Substitutions in a minibinder against a Myxococcus cupin domain-containing protein

The target was a cupin domain-containing protein from Myxococcus.

Target sequence: MEPKKITVRRWSELSSAPLSEERVRALRPRQWNYRVSLNKHEPGTTFDGLMSAGECFVLTGSFRIAFGEKVVKLVAGDVAALPQGSYRVVVPQEAGVVYLLAWDLAKLLAKLK

Starting binder sequence: SIEEFEAPDGISVVIAEDVSSSEFERVREEQLRKARSLGKRLVLGYHPKDNGKRYNAIVVIPPPPPQ

Folding the sequences together gives this model.
């Protein structure tokens, strides 16, 4: 049984260029299955959802994300590998967050066959 | 925004980004009707935002299972 695995790296370890939406999109091949979505949440936002496995690139702000018992705080400049599954997001009362989720739609679709 | 396309192997995909709850329900209902008319199942994944007022969602109509 593989546990849920969340790994966090700093963008500055991956690139000397500033982290930006344009830069993240440029790292992915241009193919129908490579998707990047922009997510912006206001201060104090809390919600649950269902996520595909992928990478999270935090552009501004911070938030906590929980997959079952595993909870991680992510801050601007973090790049996190996130598992597929149910999750909860909690955004601080002080400031909102903006992050990109990059994921591979083909991997999701393969599980549905 | 709403993007609809066909992935390889005849898989119908709708990606709805930053849609209202009414838009989300409309997409879900339309894709349910489409799947039913084709004798296929519907798979739905979603990511609520703004305390459930907005959604990122993906709606998939895969081919029927082999049988």
């Amino acid at each position: 049984m593989e546990p849920k695995k969340i790994t966090v790296r700093r963008w500055s370890e991956l690139s000397s260029a500033p982290l930006s939406e344009e830069r993240v999109r440029a790292l992915r091949p241009r193919q129908w299955n490579y998707r990047v979505s922009l997510n912006k949440h206001e201060p104090g936002t809390t919600f649950d959802g269902l996520m595909s496995a992928g990478e999270c690139f935090v552009l501004t702000g911070s938030f906590r994300i929980a997959f079952g018992e595993k909870v991680v705080k992510l801050v601007a400049g973090d790049v996190a590998a996130l598992p597929q599954g149910s999750y909860r997001v909690v955004v601080p009362q002080e400031a909102g967050v903006v992050y990109l989720l990059a994921w591979d739609l083909a991997k999701l679709l393969a599980k549905l066959k | 925004s709403i993007e609809e396309f066909e992935a390889p192997d005849g898989i119908s995909v709708v990606i709805a980004e930053d849609v209202s709850s009414s838009e989300f329900e409309r997409v879900r209902e339309e894709q349910l009707r489409k799947a039913r008319s084709l004798g296929k199942r519907l798979v739905l994944g979603y990511h609520p935002k703004d305390n459930g007022k907005r959604y990122n969602a993906i709606v998939v109509i895969p081919p029927p299972p082999p049988q």

Every structure, gain, loss and tie described here was computed rather than measured.

Trial 1. Changing G to S at binder position 45 gave a design that scored far above the starting one. The glycine, in strand 3, had made no lasting contact with the target, whereas the serine lay against target S52 and hydrogen-bonded to it. Nearby, binder H47 left target F47 for M51 and W103. A small polar side chain seemed to suit this spot, and the variant became the reference, the design on which further substitutions were made.

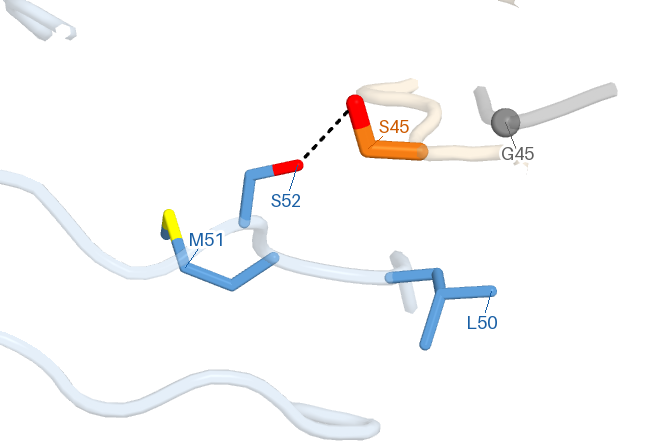
G to S at position 45, with the old side chain in gray, the new one in orange, and target L50, M51 and S52 in blue. Dashes in these pictures mark polar contacts in a single prediction; the text counts only contacts that most of the models share.

Trial 2. D to Y at position 9 was combined with S to P at position 45, and the variant scored far below the reference. It could not be placed reliably on the target, so its contacts were unknown. Tyrosine could not reproduce the salt bridge from binder loop residue D9 to target K113. Proline lacks both the serine hydroxyl and a backbone NH, and tends to distort strands. Either change could have been responsible.

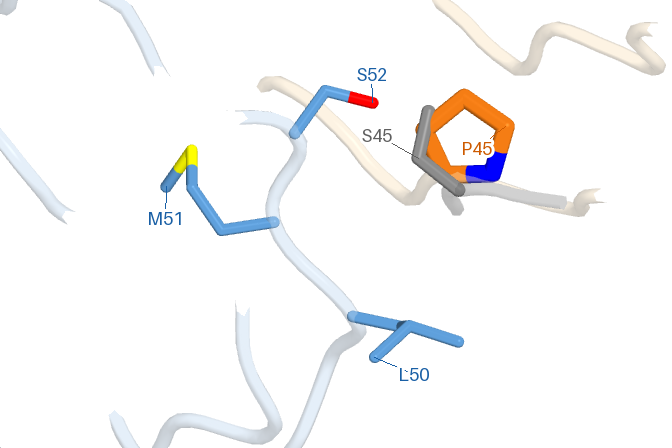
S to P at position 45, with the variant laid onto the earlier design's pose beside target L50, M51 and S52.

Trial 3. With P to W at position 8 and Y to M at position 46, the binder was predicted to bind far more weakly. In strand 1, the tryptophan lost the proline's contact with target W32. In strand 3, the methionine kept the backbone hydrogen bond to target L50 but gave up the tyrosine's packing against G49 and L50. Both losses may have contributed.

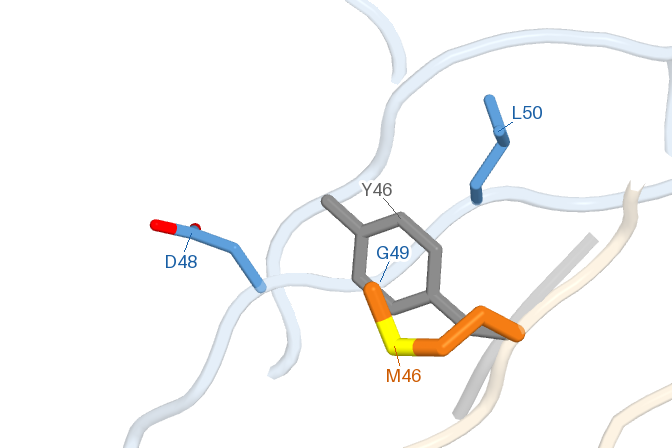
Y to M at position 46, shown with target D48, G49 and L50.

Trial 4. The pair V to I at position 27 and N to S at position 56 scored above the reference. Position 27, in the helix, had no regular target partner before or after. In strand 4, the asparagine had grazed target S37, L38 and N39, and the serine grazed only S37. Binder E17 and K49 both gained hydrogen bonds to target S37, perhaps because the shorter side chain left them room, although neither substitution was tested alone. Both were carried forward.

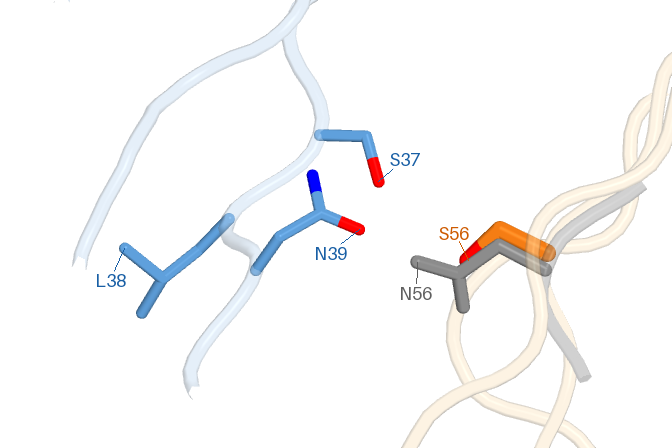
N to S at position 56, near target S37, L38 and N39.

Trial 5. V to I at position 13, together with Y to S at position 46, scored below the new reference. The isoleucine, in strand 2, met target L109 as the valine had. The serine preserved the backbone bond to target L50 but lost the packing against G49 and L50. Binder L44 settled against target L50, apparently without making up for the missing ring.

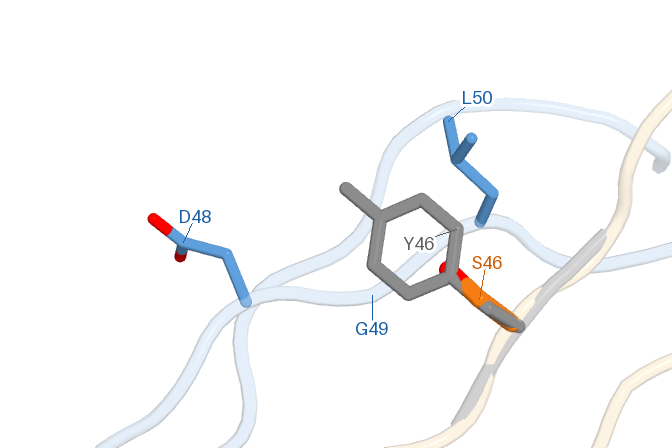
Y to S at position 46, beside target D48, G49 and L50.

Trial 6. A variant carrying I to V at position 11 and S to I at position 45 was predicted to bind much more weakly. The shorter valine, in strand 2, only skimmed target L109. Binder I45 touched target L50, M51 and S52, but its side chain could not hydrogen-bond, and binder H47 lost contact with target W103. A branched, oily residue may have fitted position 45 poorly, though the thinner packing at position 11 could also have mattered.

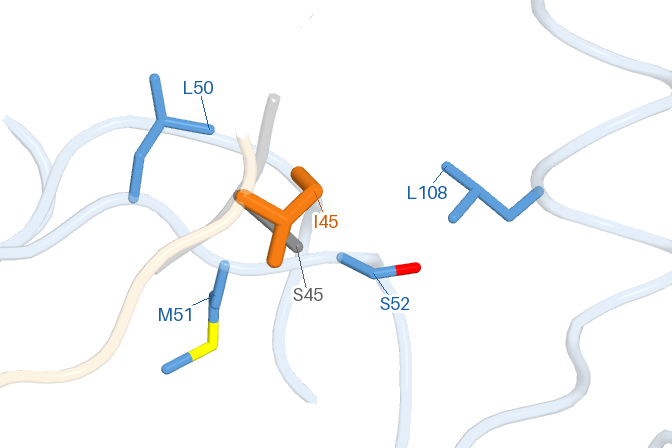
S to I at position 45, among target L50, M51, S52 and L108.

Trial 7. E to H at position 17, L to H at position 44 and Y to W at position 46 together scored far below the reference. In strand 2, binder H17 lost the glutamate's hydrogen bond and packing with target S37 and merely brushed R35. Binder H44 stayed at the fringe of target L50. The tryptophan kept the tyrosine's contacts and added target D48, which made position 17 a plausible but unproven source of the drop.

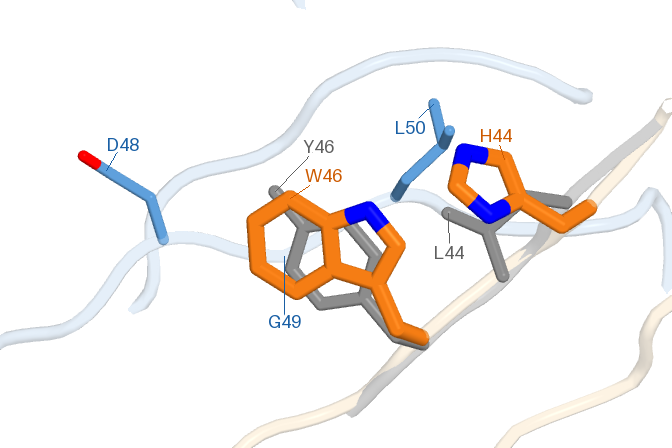
Y to W at position 46 and L to H at position 44, with target D48, G49 and L50.

Trial 8. After S to A at position 21 and N to G at position 51, the design scored about level with the reference. Neither residue at helix position 21 engaged the target, and the glycine in the loop gave up only a faint contact with target T45. Little changed at the interface, and the substitutions were not kept.

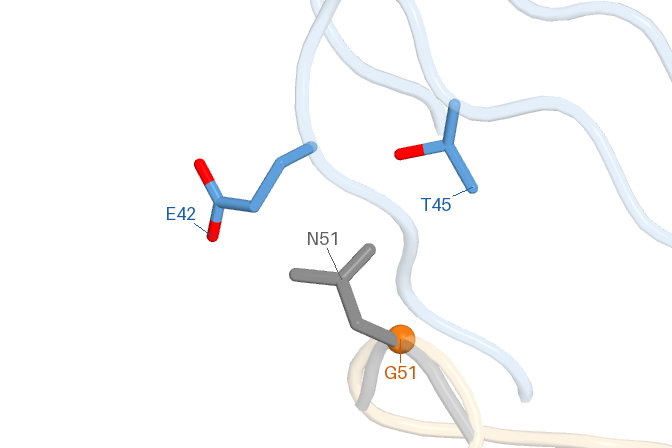
N to G at position 51, near target E42 and T45.

Trial 9. On its own, N to Y at position 51 gave a binder predicted to bind more weakly. The asparagine had only brushed target T45, while the tyrosine rested against target E42 and hydrogen-bonded to it. These added contacts did not explain the decline, and showed that a new hydrogen bond need not improve a design.

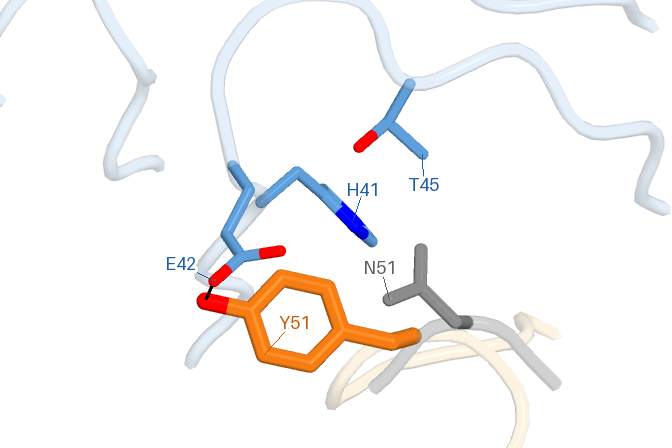
N to Y at position 51, shown with target H41, E42 and T45.

Trial 10. The combination of I to V at position 2, K to R at position 34 and S to G at position 45 scored far below the reference. Positions 2 and 34, in strand 1 and the helix, had no persistent target contacts. The glycine lost the hydrogen bond to target S52 and hardly reached L50 or S52, while binder V13 and V60 came away from target L109. Of the edited positions, 45 was the likeliest cause.

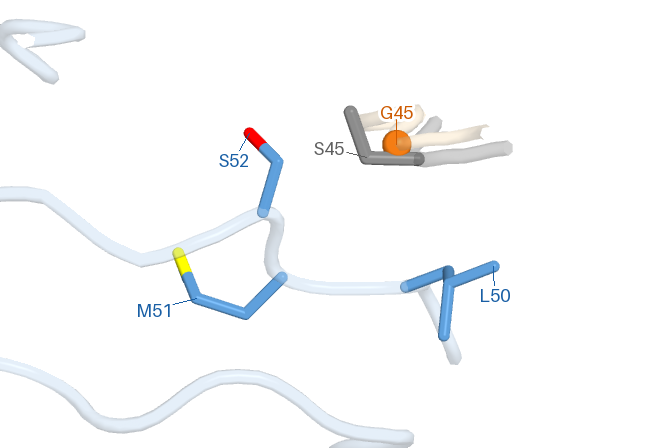
S to G at position 45, beside target L50, M51 and S52.

Trial 11. A to I at position 7, E to L at position 17 and R to A at position 41 yielded a design that scored below the reference. The isoleucine, in strand 1, made firmer contact with target L109. However, the leucine lost the hydrogen bond to target S37, and the alanine lost the loop arginine's bond to the backbone of target L112. Binder F5, I11 and V43 also lost hydrophobic contacts. The losses probably outweighed the gains.

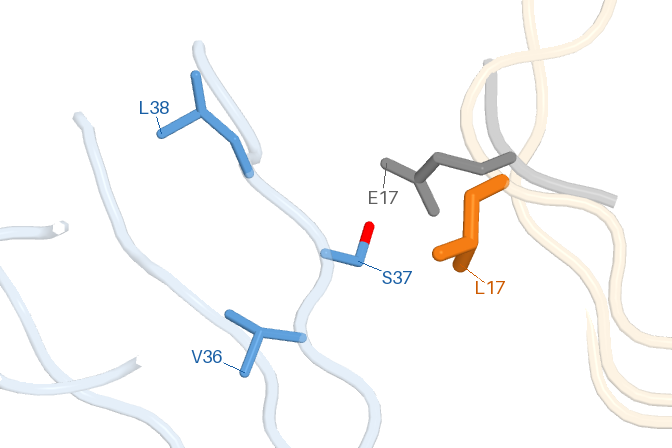
E to L at position 17, next to target V36, S37 and L38.

Trial 12. S to G at position 45 was made alone, and the binder was predicted to bind far more weakly. Again the hydrogen bond and close fit with target S52 disappeared, and binder V13 parted from target L109. New contacts from binder A7 and P8 to target W32 did not rescue it. Removing the serine was thus enough to produce a large drop like that of trial 10.

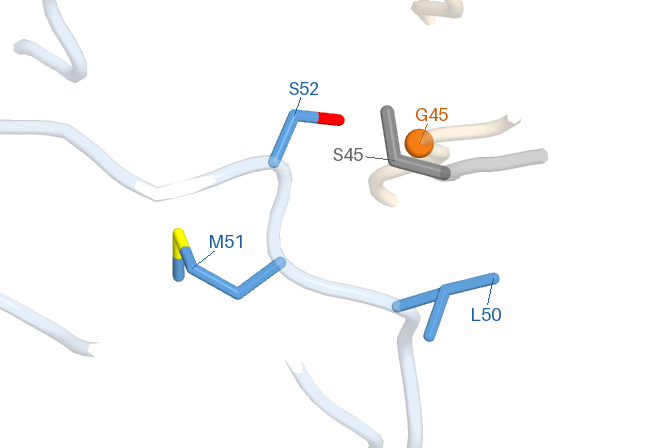
S to G at position 45, with target L50, M51 and S52 drawn.

Trial 13. With D to E at position 9, R to L at position 41 and L to F at position 44, the variant scored far below the reference. The glutamate lost contact with target K113 despite keeping the negative charge. Binder L41 touched target L112 but could not replace the arginine's hydrogen bond to its backbone. The phenylalanine, in strand 3, sat more firmly against target L50, so the contacts pointed tentatively to the loop substitutions at 9 and 41.

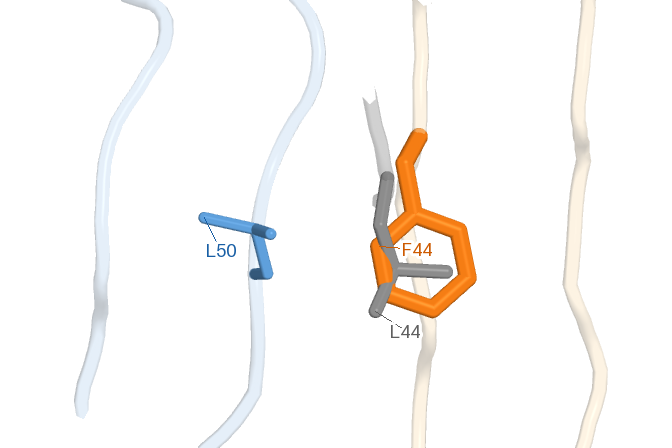
L to F at position 44, beside target L50.

Trial 14. D to Y at position 9 and Y to V at position 46 produced a binder predicted to bind much more weakly. Binder Y9 still lay against target K113, but without a complementary charge. The valine retained the backbone bond and packing with target L50 but did not reach G49. Binder R41 also lost its bond to target L112, and binder S45 traded packing against target S52 for a bond to the L50 backbone. The effects of the substitutions could not be separated.

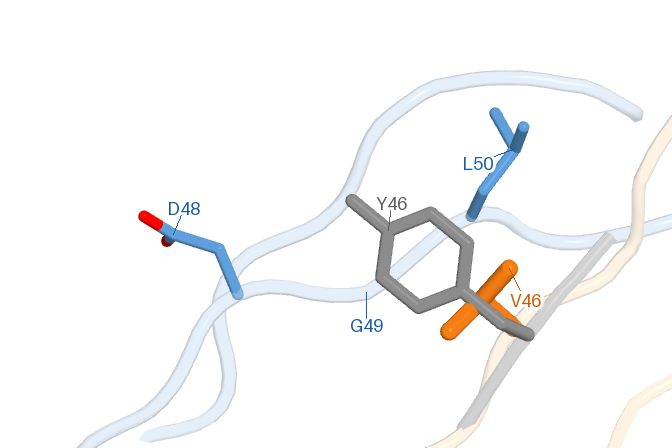
Y to V at position 46, near target D48, G49 and L50.

Trial 15. With I to H at position 15, L to F at position 44 and N to Q at position 51, the design was predicted to bind more tightly. The histidine, in strand 2, kept the packing against target R35 and added a hydrogen bond, as an unprotonated ring nitrogen can with arginine. Binder F44 only skimmed target L50 and S52, and binder Q51 had no stable partner, so position 15 offered the simplest explanation, though it was not isolated. Binder F5 gained contact with target R35, and binder A7 and P8 with target W32. The hydrogen bonds from binder S45 to target S52 and from binder K49 to target S37 were lost. This variant became the reference.

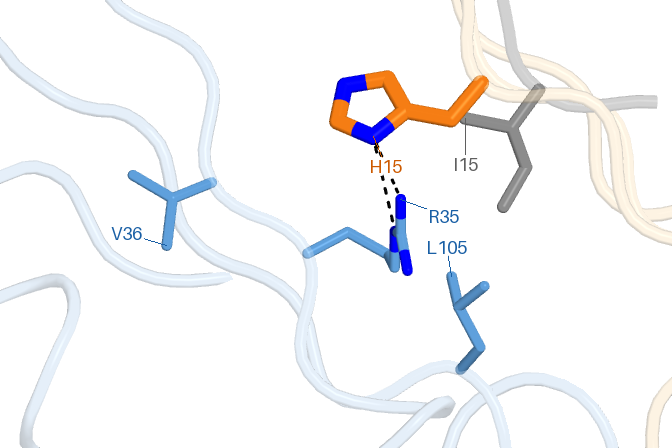
I to H at position 15, shown with target R35, V36 and L105.

Trial 16. The single substitution Y to K at position 46 scored far below that reference. The backbone bond to target L50 survived, but the packing against G49 and L50 did not, and binder V13, R41 and S45 lost contacts too. Backbone pairing was apparently insufficient here, and a flexible, charged chain seemed a poor replacement for a flat ring lying over the target's glycine.

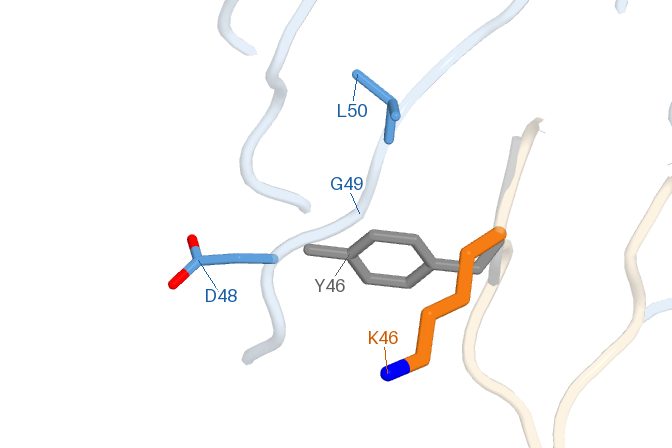
Y to K at position 46, beside target D48, G49 and L50.

The best design was that of trial 15, which scored far above the start and had a confidently predicted interface. It carried I to H at position 15, V to I at 27, L to F at 44, G to S at 45, N to Q at 51 and N to S at 56.

Final binder sequence: SIEEFEAPDGISVVHAEDVSSSEFERIREEQLRKARSLGKRLVFSYHPKDQGKRYSAIVVIPPPPPQ

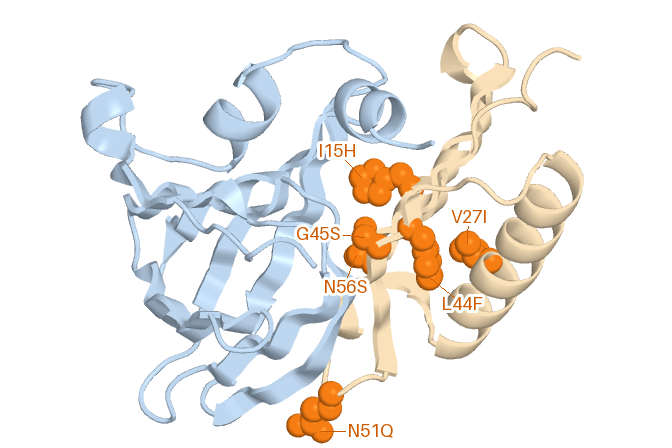
The whole final complex, with the target in pale blue, the binder in pale orange and the side chains that differ from the start as orange spheres.

The predictions spoke most clearly about binder strand 3. They favored serine at position 45, against target M51 and S52, perhaps as much for its fit as for a hydrogen bond that the best design lacked. They favored tyrosine at 46, covering target G49 and pairing through its backbone with L50. Every variant that replaced it fared worse, although only lysine was tested alone. Binder H47, never varied, hydrogen-bonded to target Y87 amid M51, L101 and W103.

On strand 2, the favored designs offered hydrogen-bonding side chains, histidine at 15 for target R35 and glutamate at 17 for target S37, with a small serine at 56 in strand 4. Nonpolar binder residues supplied much of the rest: F5, A7, P8, I11 and V13 gathered around target W32, while V43, I58, V60 and P62 met the leucines from target L105 to L112. Arginine at binder position 41 reached target L112 and K113.

The predictions argued directly against glycine at binder position 45, lysine at 46 and tyrosine at 51. Less certainly, because the substitutions came in groups, they disfavored proline or isoleucine at 45 and replacing binder D9, E17 or R41.